# Substitutions in a nanobody against an iron-sulfur cluster repair di-iron protein

The target is the iron-sulfur cluster repair di-iron protein from an unclassified Thalassospira.

Target sequence: MCADAQTVPVASDFLNRRVGELAASIPGATRVFRRHRINFCCAGERELIQAIEKRGLDAQVIVDELVALENVDDALPVAADTPTLITFILNRYHDTHRAELQELVLLARKVERVHANDENCPIGLSAILEELLIDLNDHMIKEETVLFPVMLNADAMVMGPIAQMRFEHENHGEYIHRLEAVTSHLSLPGGACNSWRALYDGVAKLIEDLVAHIYIENRVLFPRFER

Starting nanobody, numbered sequentially along the chain: QVQLQESGGGLVQAGGSLRLSCAASGRTSSISISGWFRQAPGKEREFVAAINSSGGSTNYADSVKGRFTISRDNAKNTVYLQMNSLKPEDTAVYYCAAFVRVGGGIYDDYWGQGTQVTVSS

Predicted complex (target, then binder):
Amino acid sequence: MCADAQTVPVASDFLNRRVGELAASIPGATRVFRRHRINFCCAGERELIQAIEKRGLDAQVIVDELVALENVDDALPVAADTPTLITFILNRYHDTHRAELQELVLLARKVERVHANDENCPIGLSAILEELLIDLNDHMIKEETVLFPVMLNADAMVMGPIAQMRFEHENHGEYIHRLEAVTSHLSLPGGACNSWRALYDGVAKLIEDLVAHIYIENRVLFPRFER
Amino acid sequence: QVQLQESGGGLVQAGGSLRLSCAASGRTSSISISGWFRQAPGKEREFVAAINSSGGSTNYADSVKGRFTISRDNAKNTVYLQMNSLKPEDTAVYYCAAFVRVGGGIYDDYWGQGTQVTVSS
């Protein structure tokens, strides 16, 4: 029931914001949504209140958890000009994904070997991360070598290449679903070792970054060129 | 080279459904990607949905995911947009687009004239 949430002075419009936008712009929001089984990836333009009602959740609980996050007004650079936005995407997401995915593949292989007999072992996680590394790198190379240079230097129409990149973003969203499934929504078993905890923390960060990366391209950058 | 003709627009009550069609003629075998865009009064044009030539890849704007479905019939050179659970904010002129890959990641685009969709409350 959402009626009592209207008396909370710090609710501040979370309920009317979109789940995908919240997940992309508020550090830690994906952990809150995962904990409550709210689909924060690839969902439509669903407002938080709608997602809460669909799940039968207590709106005040969700709002309180979002308010408690460290920096709820740390926004993506949605107002930046196109050159600045592209530089941000390259440094914050493209370079970061390449470095972190390589490390996560190795860590996942270690955890899978060490804990192969544990019923909670995320068997197949390293394979999914390897597939994502290859596919995401190929995607980013197309953006870096073709799409972004055209956006920066030409008045040419880019709607076809953008449509292709949007197709590929759907595939990346599917990797997020697969990562969540193979790890049982990043549920650490009792007594998990430090490597297992570090792996799931790293995968959680990767998912959060990928959600934000897709959001800023799909909802901020690409629309500038589809008008 | 490629000509596109939209049909199926009209007036519908909120919660209703409508199916748009986009018939392509000319050099239709060269189309790599087909899509739908829309423009509401006083708003800028926005992306709605796209489908590749094989039908294996689709993409939707967040505002329409779960409600709209793009599909194609290659025998008829026609792309469809099935719009369910329509809302007043879906009111717009809907444009069909076709993108022809010309190499190096570059595409030529072709557009229909648009079809009006009006969703009453």
């Amino acid at each position: 029931m959402c009626a009592d949430a209207q008396t909370v002075p710090v609710a501040s419009d979370f309920l009317n914001r979109r789940v995908g936008e919240l997940a992309a712009s508020i550090p830690g929001a994906t952990r809150v949504f995962r904990r409550h089984r709210i689909n924060f990836c690839c969902a439509g333009e669903r407002e938080l209140i709608q997602a809460i009602e669909k799940r039968g959740l207590d709106a005040q609980v969700i709002v309180d958890e979002l308010v408690a996050l460290e920096n709820v007004d740390d926004a993506l650079p949605v107002a930046a000009d196109t050159p600045t936005l592209i530089t941000f995407i390259l440094n914050r997401y493209h370079d970061t994904h390449r470095a972190e995915l390589q490390e996560l593949v190795l860590l996942a292989r270690k955890v899978e070997r060490v804990h192969a007999n544990d019923e909670n072992c995320p068997i197949g996680l390293s394979a999914i991360l390897e597939e994502l590394l290859i596919d995401l790198n190929d995607h980013m190379i197309k953006e870096e070598t073709v799409l972004f240079p055209v956006m920066l230097n030409a008045d040419a129409m880019v709607m076809g290449p953008i449509a292709q990149m949007r197709f590929e973003h759907e595939n990346h969203g599917e990797y997020i679903h697969r990562l969540e499934a193979v790890t049982s929504h990043l549920s650490l078993p009792g007594g998990a070792c430090n490597s297992w905890r570090a792996l799931y923390d790293g995968v959680a960060k990767l998912i959060e970054d990928l959600v934000a990366h897709i959001y800023i391209e799909n909802r901020v950058l690409f629309p500038r060129f589809e008008r | 080279q490629v000509q596109l003709q939209e049909s199926g627009g009209g007036l519908v009550q909120a919660g209703g459904s409508l199916r748009l069609s986009c018939a392509a003629s000319g050099r239709t075998s060269s189309i790599s990607i087909s899509g739908w865009f829309r423009q509401a009064p006083g708003k800028e044009r926005e992306f709605v949905a796209a489908i590749n030539s094989s039908g294996g890849s689709t993409n939707y704007a967040d505002s329409v995911k779960g409600r709209f479905t793009i599909s194609r019939d290659n025998a008829k050179n026609t792309v469809y947009l099935q719009m369910n659970s329509l809302k007043p904010e879906d009111t717009a002129v809907y444009y069909c687009a076709a993108f022809v890959r010309v190499g190096g990641g570059i595409y030529d685009d072709y557009w229909g004239q648009g079809t009006q969709v009006t969703v009453s409350s």

All structures here are computed rather than measured, so every effect on binding is a prediction.

## Trial 1: N to W at position 52 and N to D at position 59

This pair of CDR2 substitutions is predicted to make a far worse binder than the starting design, our first reference. There, binder N52 lies against target F167, while binder N59 hydrogen-bonds to target E170 and the backbone of R166. The variant cannot be placed reliably. Tryptophan may crowd F167 and aspartate may repel E170, but the trial cannot separate the two effects. Neither substitution is kept.

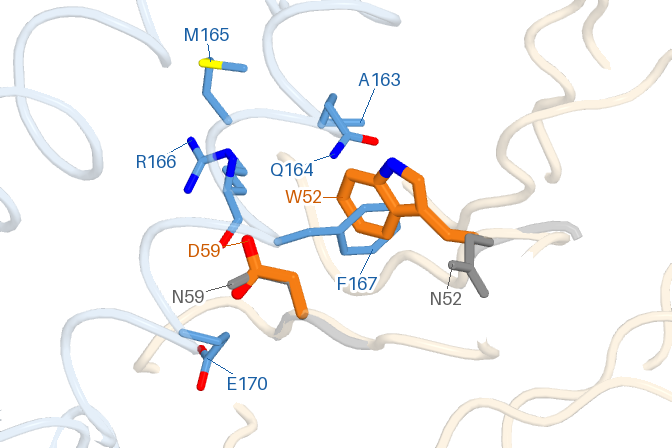
N52W and N59D laid onto the reference pose near target R166, F167 and E170, with old side chains gray, new ones orange and target residues blue. Only one of the repeated predictions is pictured each time, with dashes for its possible hydrogen bonds; the text counts only contacts that most of the models share.

## Trial 2: Y to F at position 107

In the model, this CDR3 substitution seems to hurt binding. Binder Y107 rests on target G160 and P161, and phenylalanine leaves the pose uncertain. Only the hydroxyl is removed, so it appears to matter, although the contacts do not show why. Y107 stays.

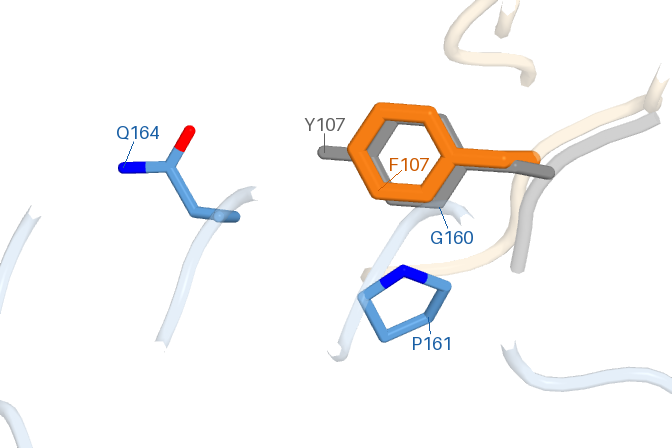
Y107F beside target G160, P161 and Q164.

## Trial 3: I to L at position 33

The L33 variant is predicted to lose much of its affinity. Binder I33, in CDR1, sits against target A163, Q164 and F167, whereas leucine yields no dependable pose. The two are equal in size and both hydrophobic, so the fit probably depends on where the side chain branches. I33 is retained.

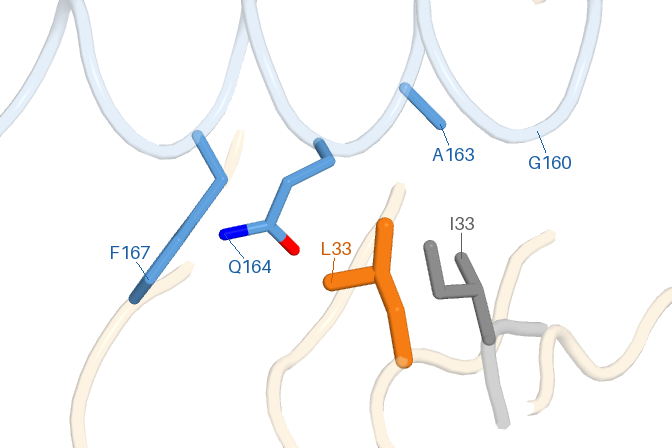
I33L beside target G160, A163, Q164 and F167.

## Trial 4: Y to I at position 107

The expected consequence of isoleucine here is greatly weakened binding, and it is dropped. With no trustworthy pose, we can only infer that a branched aliphatic group covers target G160 and P161 less well than a flat ring.

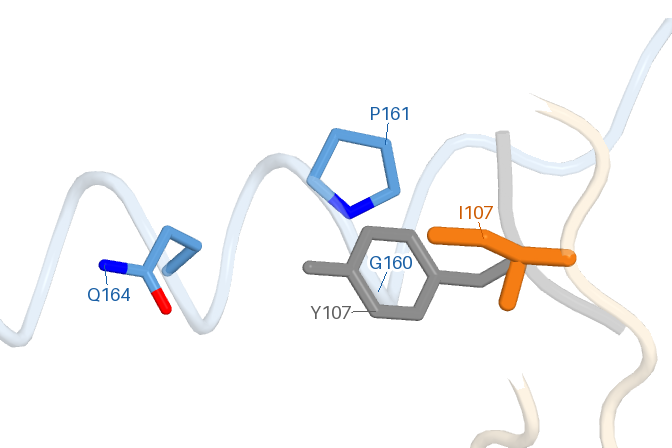
Y107I laid onto the reference pose near target G160, P161 and Q164.

## Trial 5: Y to A at position 107

With alanine, computed binding is much weaker than in the reference, which stands. The pose is again uncertain. A methyl group presumably cannot replace the broad surface that tyrosine offers target G160 and P161.

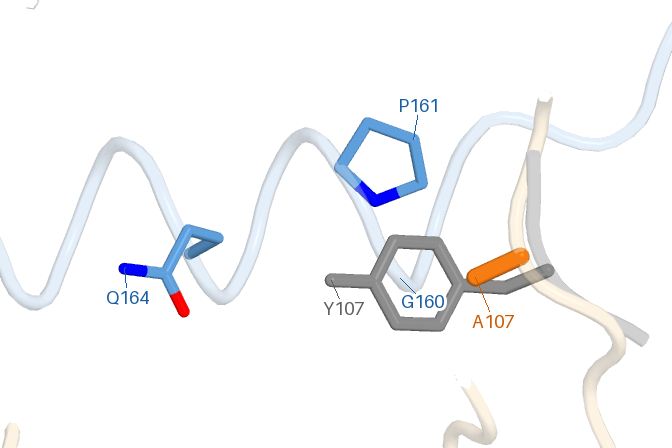
Y107A beside target G160, P161 and Q164.

## Trial 6: N to F at position 52

Phenylalanine here is predicted to make a far worse binder and is discarded. Binder N52 touches target F167, so aromatic stacking is conceivable, but no convincing complex emerges. A rigid ring may not fit the available space.

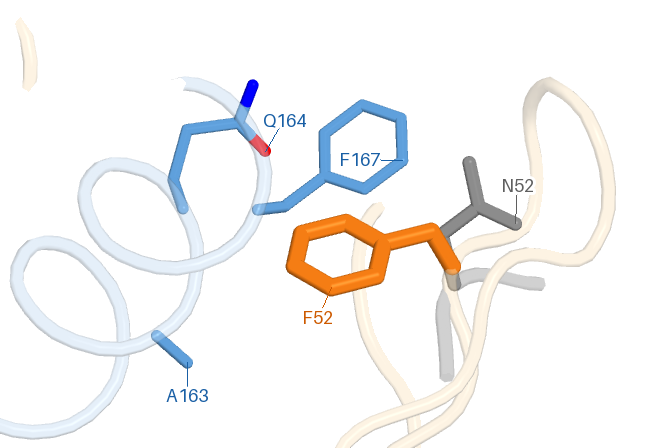
N52F beside target A163, Q164 and F167.

## Trial 7: N to M at position 52

Methionine seems about neutral for modelled binding. It lies against target F167 as asparagine does, while binder D62 loses contact with target E45. The position apparently tolerates a flexible hydrophobic chain better than a ring, but the reference keeps N52.

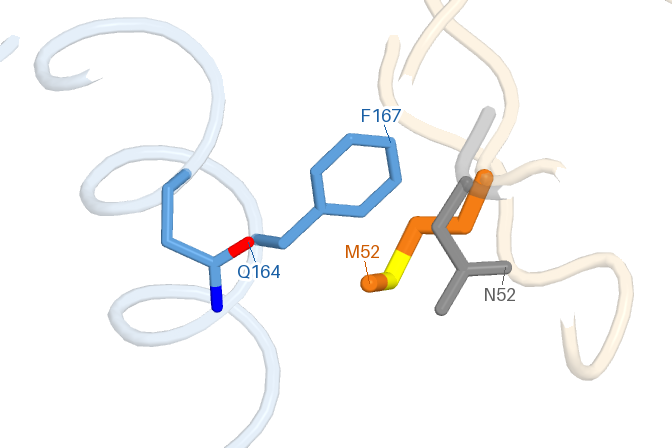
N52M beside target Q164 and F167.

## Trial 8: I to Y at position 51

The Y51 variant gains predicted affinity and becomes the reference. Both the old and new side chains at this CDR2 position only graze target F167, so direct contacts do not explain the gain. An effect on the loop's conformation is one possibility.

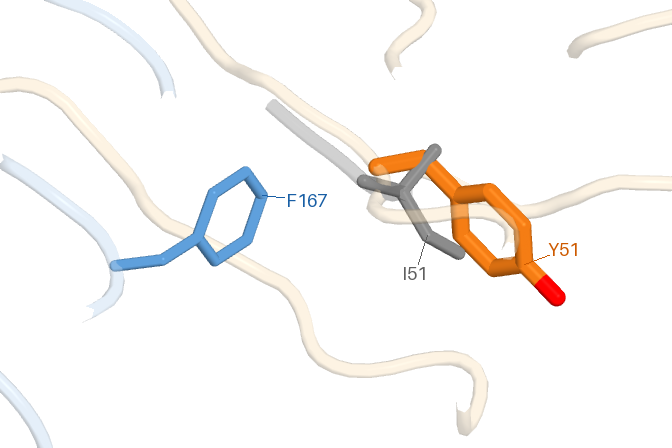
I51Y with target F167.

## Trial 9: N to S at position 59

The computed consequence of serine is stronger binding, and S59 joins Y51 in the reference. Like asparagine, it touches target R166 and F167 and hydrogen-bonds to E170, but it gives up the bond to the R166 backbone. Elsewhere, binder F99 loses contact with target A163, and binder D62 no longer sits close to the like-charged target E45. The shorter side chain may let the surfaces settle more comfortably while still reaching E170.

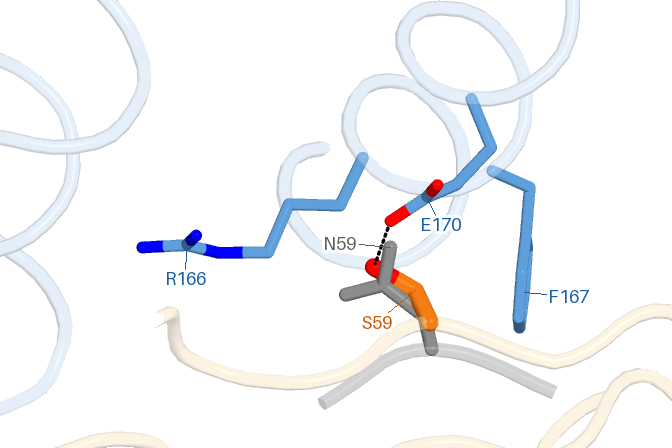
N59S beside target R166, F167 and E170.

## Trial 10: Y to T at position 107

With threonine, predicted binding falls far below the reference, so Y107 stays. The contacts of this position with target G160 and P161 disappear, and T107 merely brushes target M157. This supports the idea that the patch needs tyrosine's reach and flat face.

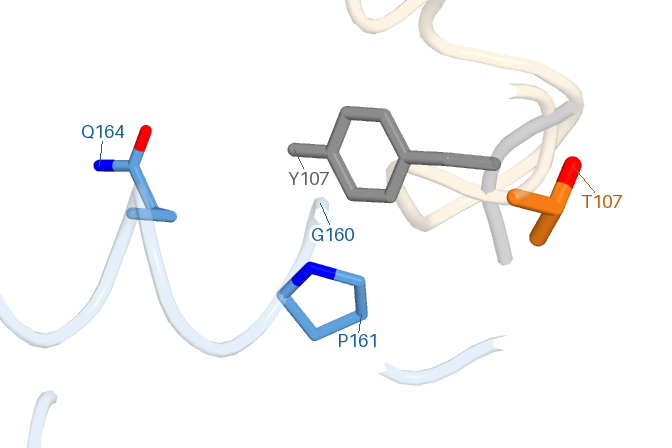
Y107T with target G160, P161 and Q164.

## Trial 11: S to Y at position 59

Tyrosine here is expected to make a far worse binder and is not kept. Binder S59 fits against target R166 and F167 while bonding to E170, but the variant has no reliable placement. Tyrosine also carries a hydroxyl, though probably on too bulky a frame.

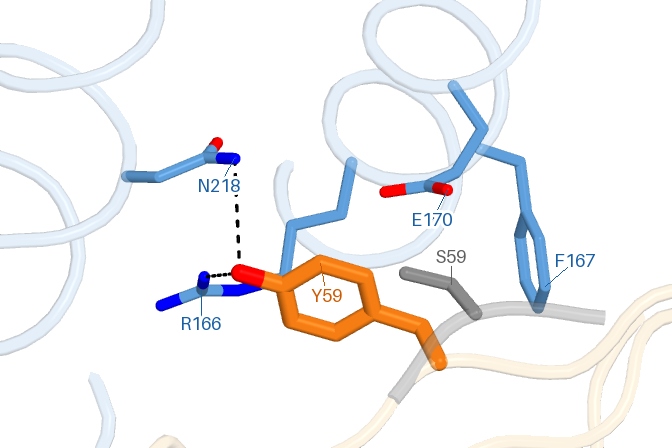
S59Y with target R166, F167, E170 and N218.

## Trial 12: A to V at position 50 and G to L at position 105

Together these substitutions seem to help modelled binding, and both enter the reference. In CDR2, binder V50 keeps alanine's contact with target F167 and adds A163. In CDR3, G105 hardly reaches target V146 and P161, whereas L105 lies against both, as well as K142 and Q164.

Binder S59 also trades its contact with target F167 for closer contact with E170, and binder I33 loses target Q164. Both new side chains plausibly bury more nonpolar surface, but neither is tested alone, so the credit belongs to the pair.

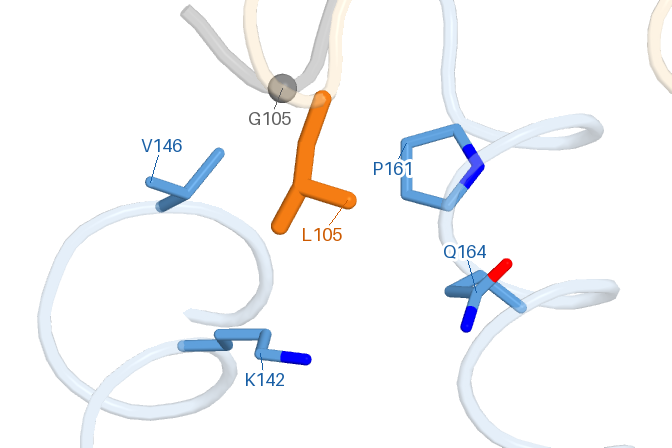
G105L beside target K142, V146, P161 and Q164.

## Trial 13: D to E at position 108

The E108 variant roughly keeps its predicted affinity, and the reference retains D108. Either acid at this CDR3 position only skims target M157, so an extra methylene probably has little to act on.

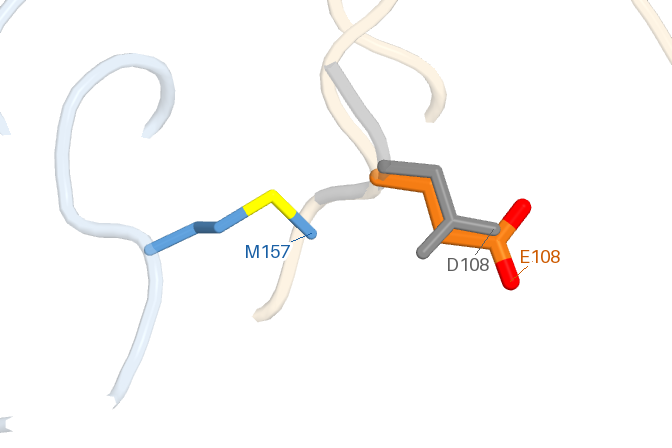
D108E with target M157.

## Trial 14: S to N at position 59

The predicted consequence of restoring asparagine is weaker binding, so S59 stays. N59 keeps the hydrogen bond to target E170 and adds one to R166, but no longer nestles against E170. Binder R45 also loses its hydrogen bond to the backbone of target E226. A local bond may thus come at the cost of the wider fit.

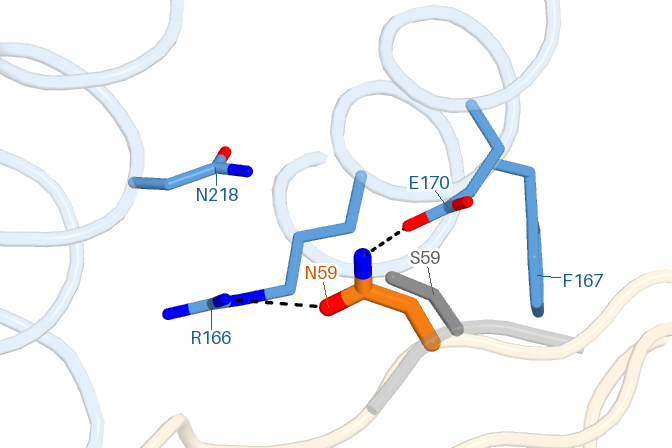
S59N with target R166, F167, E170 and N218.

## The final design

The best design comes from trial 12 and is predicted to bind far better than the start, with a confidently modelled interface. It carries A to V at position 50, I to Y at position 51, N to S at position 59 and G to L at position 105.

Final sequence: QVQLQESGGGLVQAGGSLRLSCAASGRTSSISISGWFRQAPGKEREFVAVYNSSGGSTSYADSVKGRFTISRDNAKNTVYLQMNSLKPEDTAVYYCAAFVRVGGLIYDDYWGQGTQVTVSS

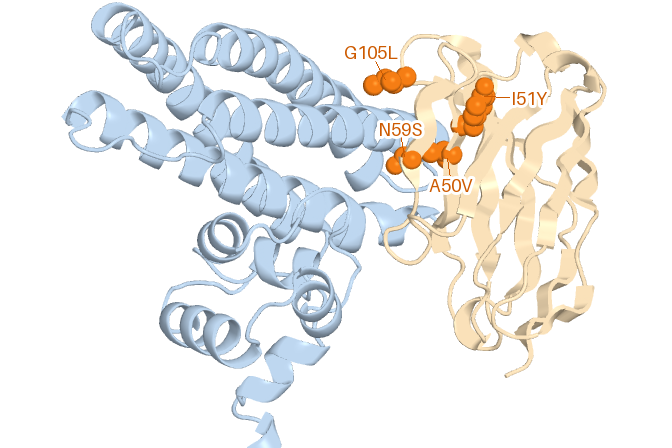
The whole final complex, with the target pale blue, the binder pale orange and the side chains that differ from the start as orange spheres.

## What this target wants from a binder

The predictions favor close, largely nonpolar cover of the target helix from M159 to F167. Binder I33 and V50 meet target A163 and F167, binder Y107 covers target G160 and P161, and binder L105 extends to target K142 and V146. V50 and L105 are supported only as a pair, and Y51 is favored for reasons the contacts leave open. At binder position 59, the preference is for a small hydrogen-bond donor facing target E170.

Several positions contribute in the model without being tested. Binder F37, F99 and W111 gather around target M159, binder R45 bonds to the backbone of target E226 and R227, and binder D62 forms a salt bridge with target R219.

The predictions argue against aromatic bulk at binder positions 52 and 59, and against every replacement tried for Y107. Even conservative substitutions deserve caution, since both I to L at position 33 and Y to F at position 107 weaken predicted binding.